# Shaping an antibody against a streptococcal carboxypeptidase

How does an antibody grip a surface where acidic and polar groups lie beside greasy ones? Covering hydrophobic side chains is favorable, but each polar group buried along with them loses its water and needs a new partner. That is the problem at this site on D-alanyl-D-alanine carboxypeptidase from Streptococcus.

Target sequence: MAGAAFVAHSNESGMSIITVIINAEHTDTDDYARFTATNDLLNYVVYHWESKTVAKKGQDIDKSQANVLDGKSKQVSAVAKSDFNIIQKIDDDNTKHIKVSTNQIQAPVKSGDKVGTATFEDNTLVGEGYLPDQGMPSMELVAGKEVKKSFFLKVWWNHFVTFVNEKL

Starting antibody Fv, with heavy-chain and light-chain variable domains: VH: QVQLVQSGAEVKKPGASVKVSCKASGYTFTSDLMHWVRQAPGQGLEWMGRINPKLGIAKYAPRLQDRVTMTRDTSTSTVYMELSSLRSEDTAVYYCARFNLDKGSLDYWGQGTTVTVSS VL: DVVMTQSPLSLPVTLGQPASISCKSSQSSPIIGDNTILNWFQQRPGQSPRRLIYEVSKRDSGVPDRFSGSGSGTDFTLKISRVEAEDVGVYYCMQYVNARLTFGQGTRLEIK

This is the structural model for those sequences.
């Protein structure tokens, strides 16, 4: 006799969880096996896994900076556009798996302008990895504050240095 | 059999520190979390924090975060709880308890360690 | 923070009669998930706490079947169908939420 099948979606402890139960027992005295099995799986996830906030909105990751051309400042902090959360086993430290990529940005720069991306690159995949149509978790990085244009002499020097570096 | 054996009673003066040990046996020490719970005389249970013995990572109750440190020694299967800057209101029985990750609950408790803080 | 509120705080009961202890979580709307992880502990005089019920309604090994747990959402109940002399002690509910444990204030069960 084929058992019952059940697919459920739940949100628990900041995690979106999909469970699939195949061939659940079904008896005359207990036809709730699929719900009990689902709850057991949800409890397992909640006990062993967590949603970890890598950076809150407005916080930088590992003091990352974006270079600013022709600005009063040469750099501006690259901060998370919104809360950047990852799913991990409890207490894991995955900070070294966060890769930050920032762009060189032309002054003036406004607070909130896009300056890069942070990506969670998990080389120690858990389970079957990411779904084919899903990328690794990522977060847009934005300028943490405004950077205004510099005086003429400083602007000229910055163009010269950039030109030299690009020729190498 | 799972056993949690704690160190003996302590009498301390205000301002001192106390370090309570909890030796685990009968299971894989690194497979489950270890929590600390205290109980003042005539009062209820207060969660203090917990440590992940595998990774050595601890998390503390906010009220105690400034004064409590939890560590472990995997070679002796022992966890430690140290409470500093003791006050008279820290007089309590201190328990270690295993958080079973399969059942999400404190299934085994140590015998308790009485810490008395008096001037 | 989560607050667990037990009622009653003191429960005198006649031997052989039923007892019921309520535990309410302060979690506001929306309710914490569909699957609440709630535990019940017994502490006999002079002893360490002992687990009775885990995951709302599952009895621990060696716990008599006269103990039962039920509830959902924010409201949970521990029932003792027929109180015996050995049941004297303090009963605590505990909830696991956001990687923290929160205990109720305790219910002292006494034989009257």
């Amino acid at each position: 006799m084929a058992g019952a099948a059940f697919v459920a979606h739940s949100n628990e402890s900041g995690m979106s969880i999909i469970t699939v139960i195949i061939n659940a027992e079904h008896t005359d005295t207990d036809d709730y096996a699929r719900f009990t099995a689902t709850n057991d799986l949800l409890n397992y996830v909640v006990y062993h896994w967590e949603s970890k906030t890598v950076a809150k909105k407005g916080q930088d990751i590992d003091k990352s900076q974006a270079n600013v051309l022709d600005g009063k400042s040469k750099q501006v902090s690259a901060v998370a556009k919104s809360d950047f959360n990852i799913i991990q086993k409890i207490d894991d430290d995955n900070t070294k798996h966060i890769k930050v990529s920032t762009n060189q940005i032309q002054a003036p720069v406004k607070s909130g302008d896009k300056v890069g991306t942070a990506t969670f690159e998990d080389n120690t995949l858990v389970g079957e990895g990411y779904l084919p149509d899903q990328g690794m978790p990522s977060m847009e990085l934005v300028a943490g504050k405004e950077v205004k244009k510099s005086f003429f002499l400083k602007v000229w020097w910055n163009h010269f240095v950039t030109f030299v570096n690009e020729k190498l | 059999q799972v056993q949690l054996v704690q160190s003996g009673a302590e009498v301390k003066k205000p301002g001192a520190s106390v370090k309570v040990s909890c030796k685990a046996s009968g299971y894989t020490f690194t497979s489950d979390l270890m929590h600390w719970v205290r109980q003042a005389p005539g009062q209820g249970l207060e969660w203090m924090g917990r440590i992940n013995p595998k990774l050595g990572i601890a998390k503390y109750a906010p009220r105690l975060q400034d004064r409590v440190t939890m560590t472990r020694d995997t070679s002796t299967s022992t966890v430690y709880m140290e409470l500093s800057s003791l006050r008279s209101e820290d007089t309590a029985v201190y328990y270690c308890a295993r958080f079973n990750l399969d059942k999400g609950s404190l299934d085994y408790w140590g015998q308790g360690t009485t810490v008395t803080v008096s001037s | 923070d989560v607050v667990m509120t037990q009622s009653p705080l003191s429960l005198p009961v006649t031997l052989g009669q039923p007892a019921s202890i309520s535990c309410k979580s302060s979690q506001s709307s929306p309710i914490i998930g569909d699957n609440t992880i709630l535990n019940w502990f017994q502490q006999r005089p002079g002893q360490s706490p002992r687990r009775l019920i885990y995951e709302v309604s599952k009895r621990d090994s060696g716990v008599p079947d006269r103990f039962s747990g039920s509830g959902s959402g924010t409201d949970f109940t521990l029932k003792i169908s027929r109180v015996e002399a050995e049941d004297v002690g303090v009963y605590y509910c505990m909830q696991y939420v956001n990687a923290r444990l929160t205990f109720g204030q305790g219910t002292r069960l006494e034989i009257k």

All structures and binding effects here are computed predictions, not measurements. Numbering is sequential along each chain. Each candidate is made from, and compared with, the best design so far, called the reference.

## The heavy-chain loops and their light-chain neighbors

We need a binder at least as good as the reference. Does heavy-chain K59R with heavy-chain G104R clear that bar?

Result: No, it is predicted to fall far short.

In the reference, heavy-chain Lys59 in CDR-H2 forms salt bridges with target Glu50 and Asp91, while heavy-chain Gly104 in CDR-H3 grazes target Tyr47. The candidate cannot be placed reliably on the target. Arginine preserves the charge at 59, so its shape there, or its bulk at 104, may be the trouble.

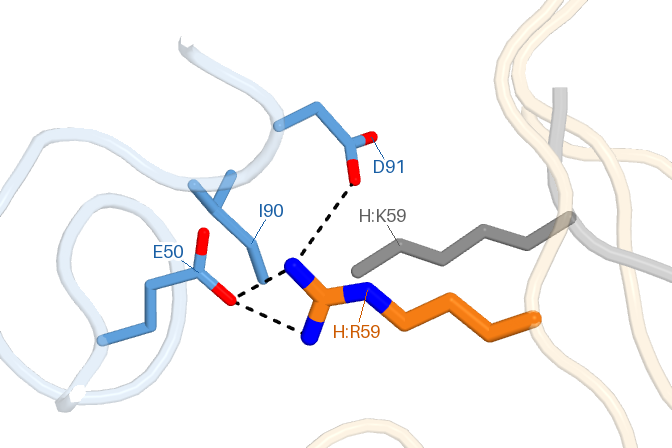
Heavy-chain K59R near target Glu50, Ile90 and Asp91, with the old side chain gray, the new one orange and target residues blue. In every panel, a dashed line is a polar contact in that particular model; only those that persist from model to model count as bonds in the text.

Does combining heavy-chain K103Y and G104P with light-chain N35Y gain or lose affinity?

Result: It loses a great deal of predicted affinity.

Heavy-chain Lys103 hydrogen-bonds through its backbone to target Tyr47, and light-chain Asn35 in CDR-L1 hydrogen-bonds to target Asn43. The candidate gives no dependable complex. Proline could distort CDR-H3, or either tyrosine could crowd the interface.

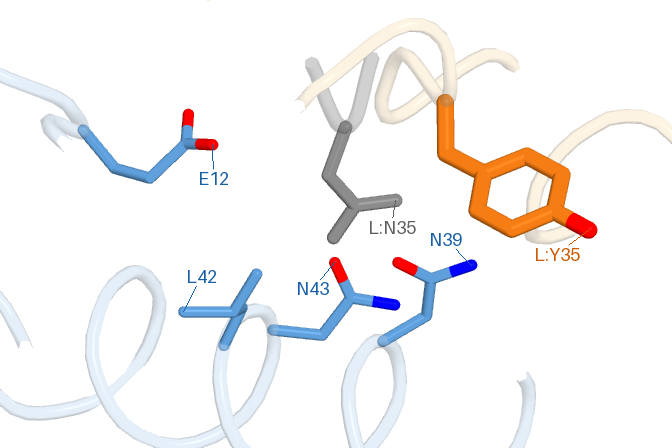
Light-chain N35Y, laid onto the reference pose, beside target Glu12, Asn39, Leu42 and Asn43.

Is heavy-chain L55T an upgrade?

Result: No, the prediction is more of a sidegrade.

Leucine and threonine both rest against target Asp91, suggesting that this CDR-H2 contact does not need a large hydrophobic side chain. The reference keeps leucine.

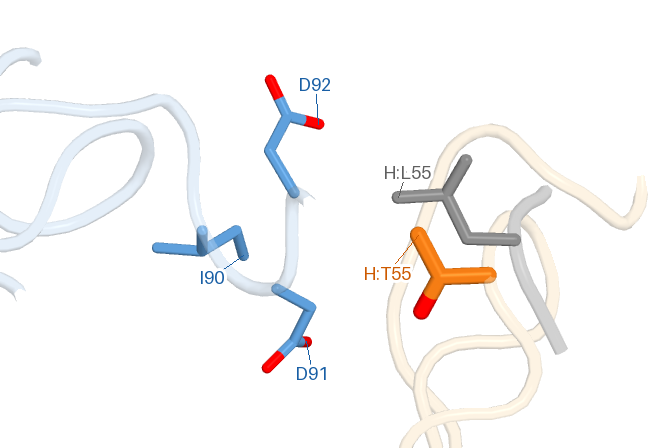
Heavy-chain L55T with target Ile90, Asp91 and Asp92.

Where does light-chain D34T land relative to the reference?

Result: About on par in predicted binding.

Neither residue makes a lasting target contact from this CDR-L1 position, which may be why removing the charge matters little. Aspartate stays.

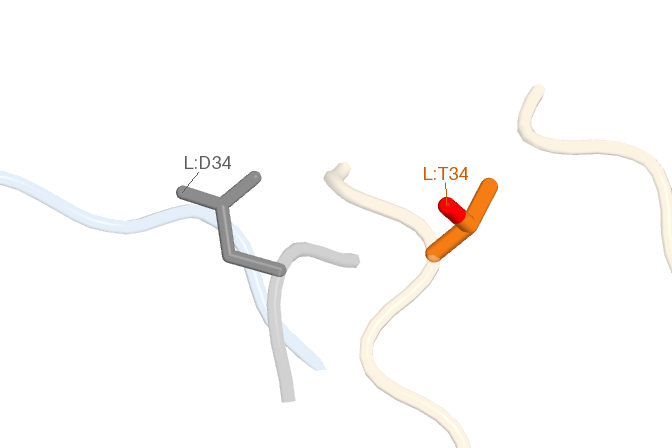
Light-chain D34T, with the old binder laid onto the new pose and no target residue close enough to draw.

Does heavy-chain K59F at least match the reference?

Result: No, its computed binding falls far short.

Phenylalanine cannot replace lysine's salt bridges to target Glu50 and Asp91, and no convincing binding mode emerges. Because this mutation comes alone, the loss belongs to position 59. The likely lesson is that these carboxylates need a positive partner.

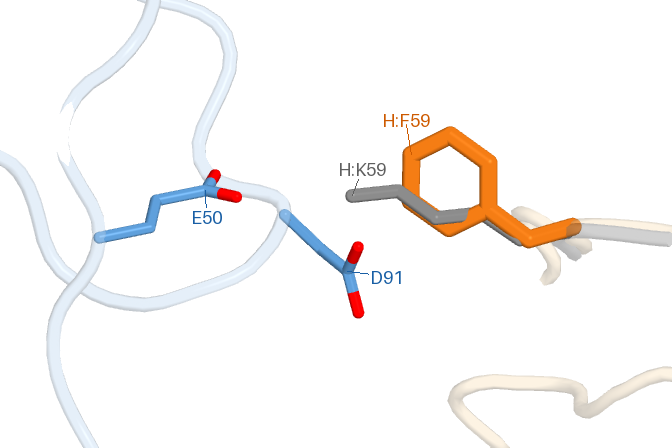
Heavy-chain K59F, laid onto the reference pose, near target Glu50 and Asp91.

Is affinity gained or lost with heavy-chain R50N plus light-chain Y96D?

Result: Predicted affinity drops sharply, and the starting design remains the reference.

Heavy-chain Arg50 forms a salt bridge with target Asp91, and light-chain Tyr96 in CDR-L3 leans on target Val46. The candidate's placement is uncertain, but either mutation could hurt: one removes a charge partner, and the other puts a carboxylate where a ring covers a hydrophobic side chain.

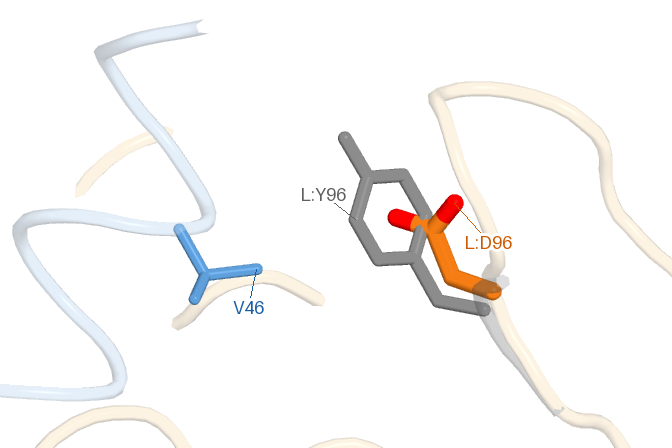
Light-chain Y96D, laid onto the reference pose, beside target Val46.

Is heavy-chain K103Y together with heavy-chain G104R an upgrade?

Result: No, it is modelled as a severe downgrade.

Both positions adjoin target Tyr47 in the reference, and again no trustworthy complex appears. Replacing heavy-chain Gly104 is common to several poor candidates, hinting that the loop needs glycine's small size or flexibility, although none isolates that change.

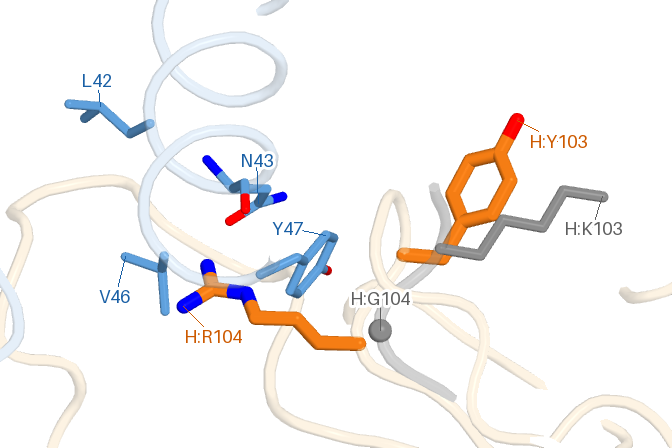
Heavy-chain G104R and K103Y, laid onto the reference pose, with target Leu42, Asn43, Val46 and Tyr47.

## CDR-L1 and CDR-H3 along the target helix

Where does light-chain N35R land relative to the reference?

Result: Above it in predicted binding, so it becomes the reference.

Arginine preserves asparagine's hydrogen bond to target Asn43. It also lies against target Leu42 and Glu12, forming a salt bridge and a backbone hydrogen bond with the latter. A long hydrocarbon stem with a positive tip seems well suited to a leucine beside an acid. Neighboring light-chain Asp34 now hydrogen-bonds to the backbone of target Ser13, though it also presses against the like-charged Glu12.

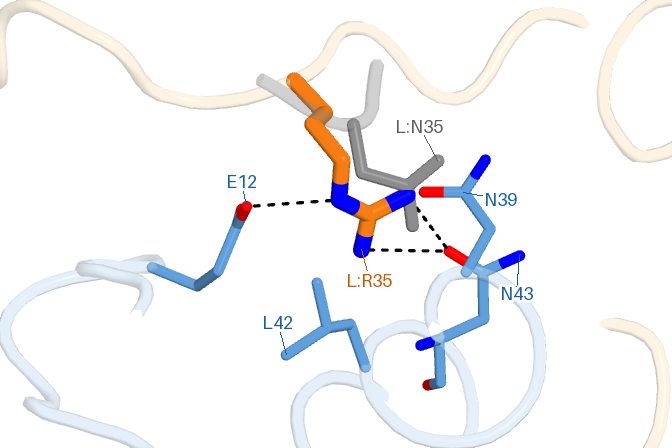
Light-chain N35R among target Glu12, Asn39, Leu42 and Asn43.

Does heavy-chain K103R with light-chain G33Q meet the standard this reference sets?

Result: Yes, it is predicted to surpass it, and both mutations are carried forward.

Heavy-chain residue 103 loses its backbone hydrogen bond and now only brushes target Tyr47. Light-chain residue 33 skims target Asn11 both before and after. Elsewhere, heavy-chain Phe99 settles against target Tyr47, while light-chain Ile31 leaves target Ser13. These contacts do not clearly explain the gain, and neither mutation can take sole credit.

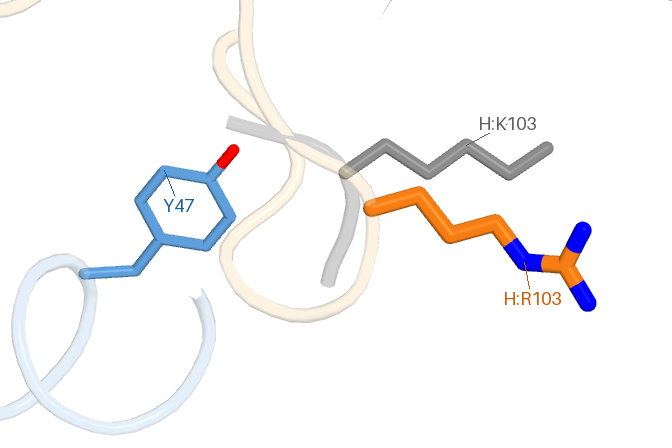
Heavy-chain K103R beside target Tyr47.

## CDR-L3 and the end of the helix

Does light-chain A99H gain or lose affinity?

Result: Neither, as predicted affinity is about the same.

Alanine has no persistent target contact. Histidine hydrogen-bonds to the backbone of target Trp49 and touches target Glu50, and light-chain Asp34 gains a hydrogen bond to target Ser13. The new contacts may only repay the cost of stripping water from polar groups. The reference is unchanged.

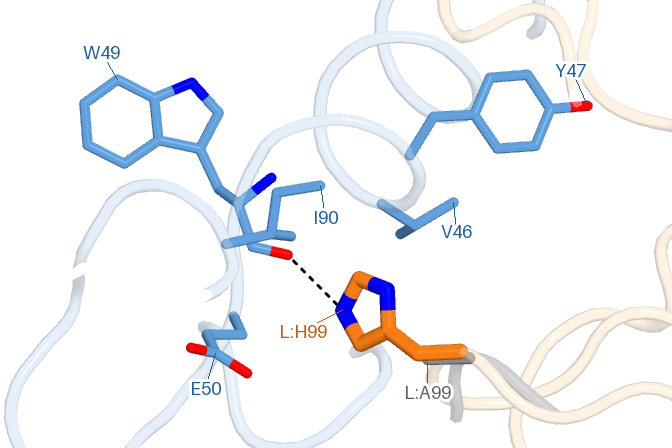
Light-chain A99H with target Val46, Tyr47, Trp49, Glu50 and Ile90.

Is light-chain A99H an upgrade when joined by light-chain Y96M and heavy-chain S105P?

Result: Yes, a predicted upgrade, and all three enter the reference.

Light-chain Met96 keeps tyrosine's packing against target Val46 and Tyr47 but gives up the hydrogen bond that tyrosine by now makes to the Val46 backbone. Light-chain His99 hydrogen-bonds to the backbones of target Val46, Tyr47 and Trp49, and nestles against Tyr47 and Ile90. Heavy-chain Pro105 just reaches target Tyr47, where serine has no steady contact.

CDR-L1 contacts shift too. Light-chain Gln33 meets target Glu12 and takes over the bond to the target Ser13 backbone from light-chain Asp34, which now pairs backbone to backbone with target Asn11. Since histidine alone changes little, methionine may give it room to sit better, or proline may stiffen CDR-H3. The credit belongs to the combination.

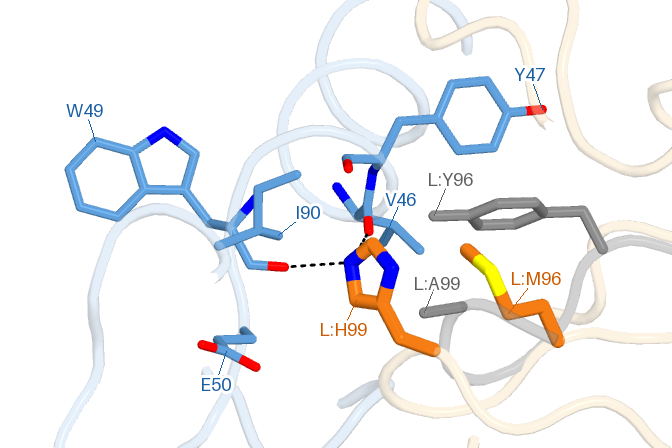
Light-chain A99H and Y96M with target Val46, Tyr47, Trp49, Glu50 and Ile90.

## Light-chain contacts across strand and helix

Where does a candidate with heavy-chain I57Y and light-chain D34G and R35Y land?

Result: Below the reference in predicted binding, so it is set aside.

Heavy-chain Tyr57 sits against target Asp91, as isoleucine does. Light-chain Gly34 loses aspartate's bonds to target Asn11 and only grazes target Asn39. Light-chain Tyr35 spreads over target Glu12, Leu42, Asn43 and Val46 and bonds to the Leu42 backbone, but lacks arginine's salt bridge and Asn43 hydrogen bond. Light-chain Gln33 releases target Glu12 and Ser13, while light-chain Ile32 picks up target Ser10. The added packing apparently fails to make up for the lost polar network.

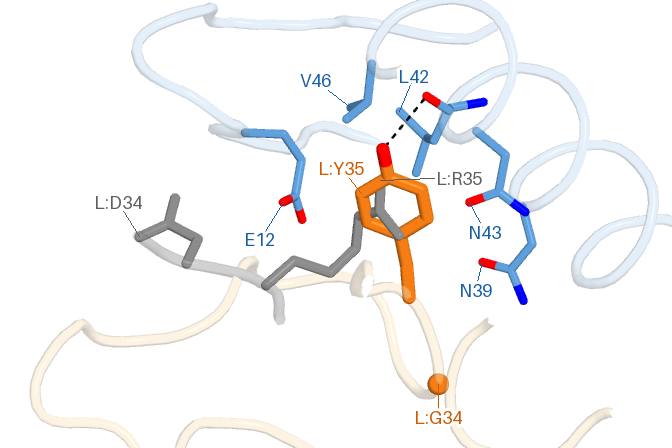
Light-chain R35Y and D34G, with the old binder laid onto the new pose, near target Glu12, Asn39, Leu42, Asn43 and Val46.

Is heavy-chain G104A with light-chain R35L and N98D at least as good as the reference?

Result: No, it is expected to fall far short.

Light-chain Leu35 holds none of arginine's contacts. Light-chain Asn98 packs and hydrogen-bonds with target Ser13 and Ser51, whereas aspartate scarcely reaches Ser13. Heavy-chain Ala104, like glycine, brushes target Tyr47. Farther away, heavy-chain Leu33 and Leu101 leave target Ile90 and light-chain Gln33 loses its bond to target Ser13, though heavy-chain Asp102 gains one to target His48. Making the binder more negative plausibly hurts at this acidic site, but the three effects cannot be separated.

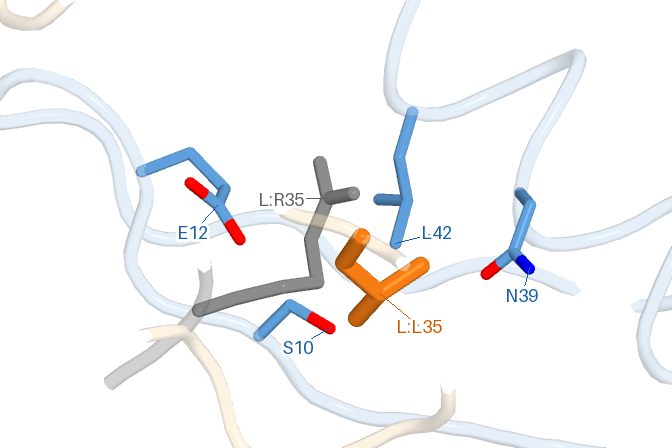
Light-chain R35L, with the old binder laid onto the new pose, near target Ser10, Glu12, Asn39 and Leu42.

Does light-chain H99Y gain or lose affinity relative to the reference?

Result: It loses predicted affinity, so histidine stays.

Tyrosine finds no stable contact, forfeiting histidine's bonds to the target backbone and its packing against target Tyr47 and Ile90. Light-chain Gln33 and Asp34 also lose contacts along target Asn11 to Ser13. Histidine's compact ring and hydrogen-bonding nitrogens probably fit where the longer phenol cannot.

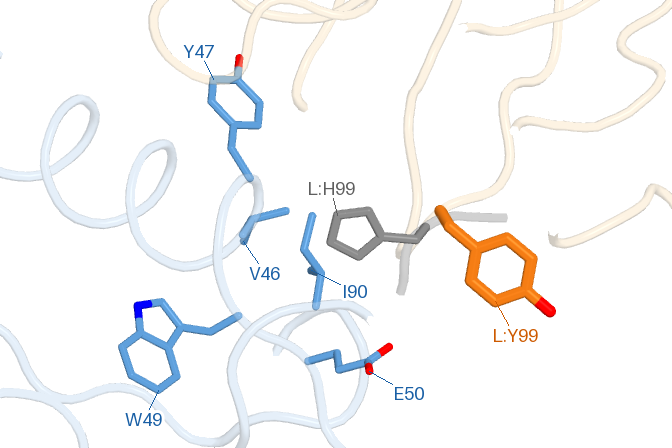
Light-chain H99Y with target Val46, Tyr47, Trp49, Glu50 and Ile90.

## The whole interface

The best design carries heavy-chain K103R and S105P with light-chain G33Q, N35R, Y96M and A99H. It is predicted to bind far better than the start, and its interface is modelled with confidence.

Its sequence: VH: QVQLVQSGAEVKKPGASVKVSCKASGYTFTSDLMHWVRQAPGQGLEWMGRINPKLGIAKYAPRLQDRVTMTRDTSTSTVYMELSSLRSEDTAVYYCARFNLDRGPLDYWGQGTTVTVSS VL: DVVMTQSPLSLPVTLGQPASISCKSSQSSPIIQDRTILNWFQQRPGQSPRRLIYEVSKRDSGVPDRFSGSGSGTDFTLKISRVEAEDVGVYYCMQMVNHRLTFGQGTRLEIK

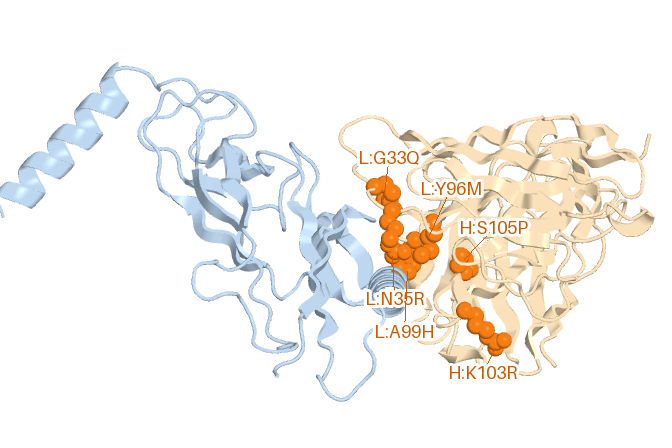
The final complex, with the target pale blue, the binder pale orange and side chains that differ from the start as orange spheres.

What does this target want? The predictions favor positive partners for its acids: heavy-chain Arg50 and Lys59 at target Asp91, that same lysine at Glu50, light-chain Arg35 at target Glu12, and light-chain Lys58 at target Asp40. They favor hydrophobic cover for target Val46, Tyr47 and Ile90, supplied by light-chain Ile37 and Met96 and heavy-chain Leu33, Phe99 and Leu101. They also favor polar residues that bond to the target backbone: light-chain Gln33, Asp34, Asn98 and His99, with the histidine's advantage seen only alongside light-chain Met96 and heavy-chain Pro105.

The predictions argue against phenylalanine at heavy-chain 59 and tyrosine at light-chain 99. Less firmly, because the evidence comes from combined mutations, they discourage replacing heavy-chain Gly104 or Arg50, removing the charge at light-chain 35, or adding acids to CDR-L3.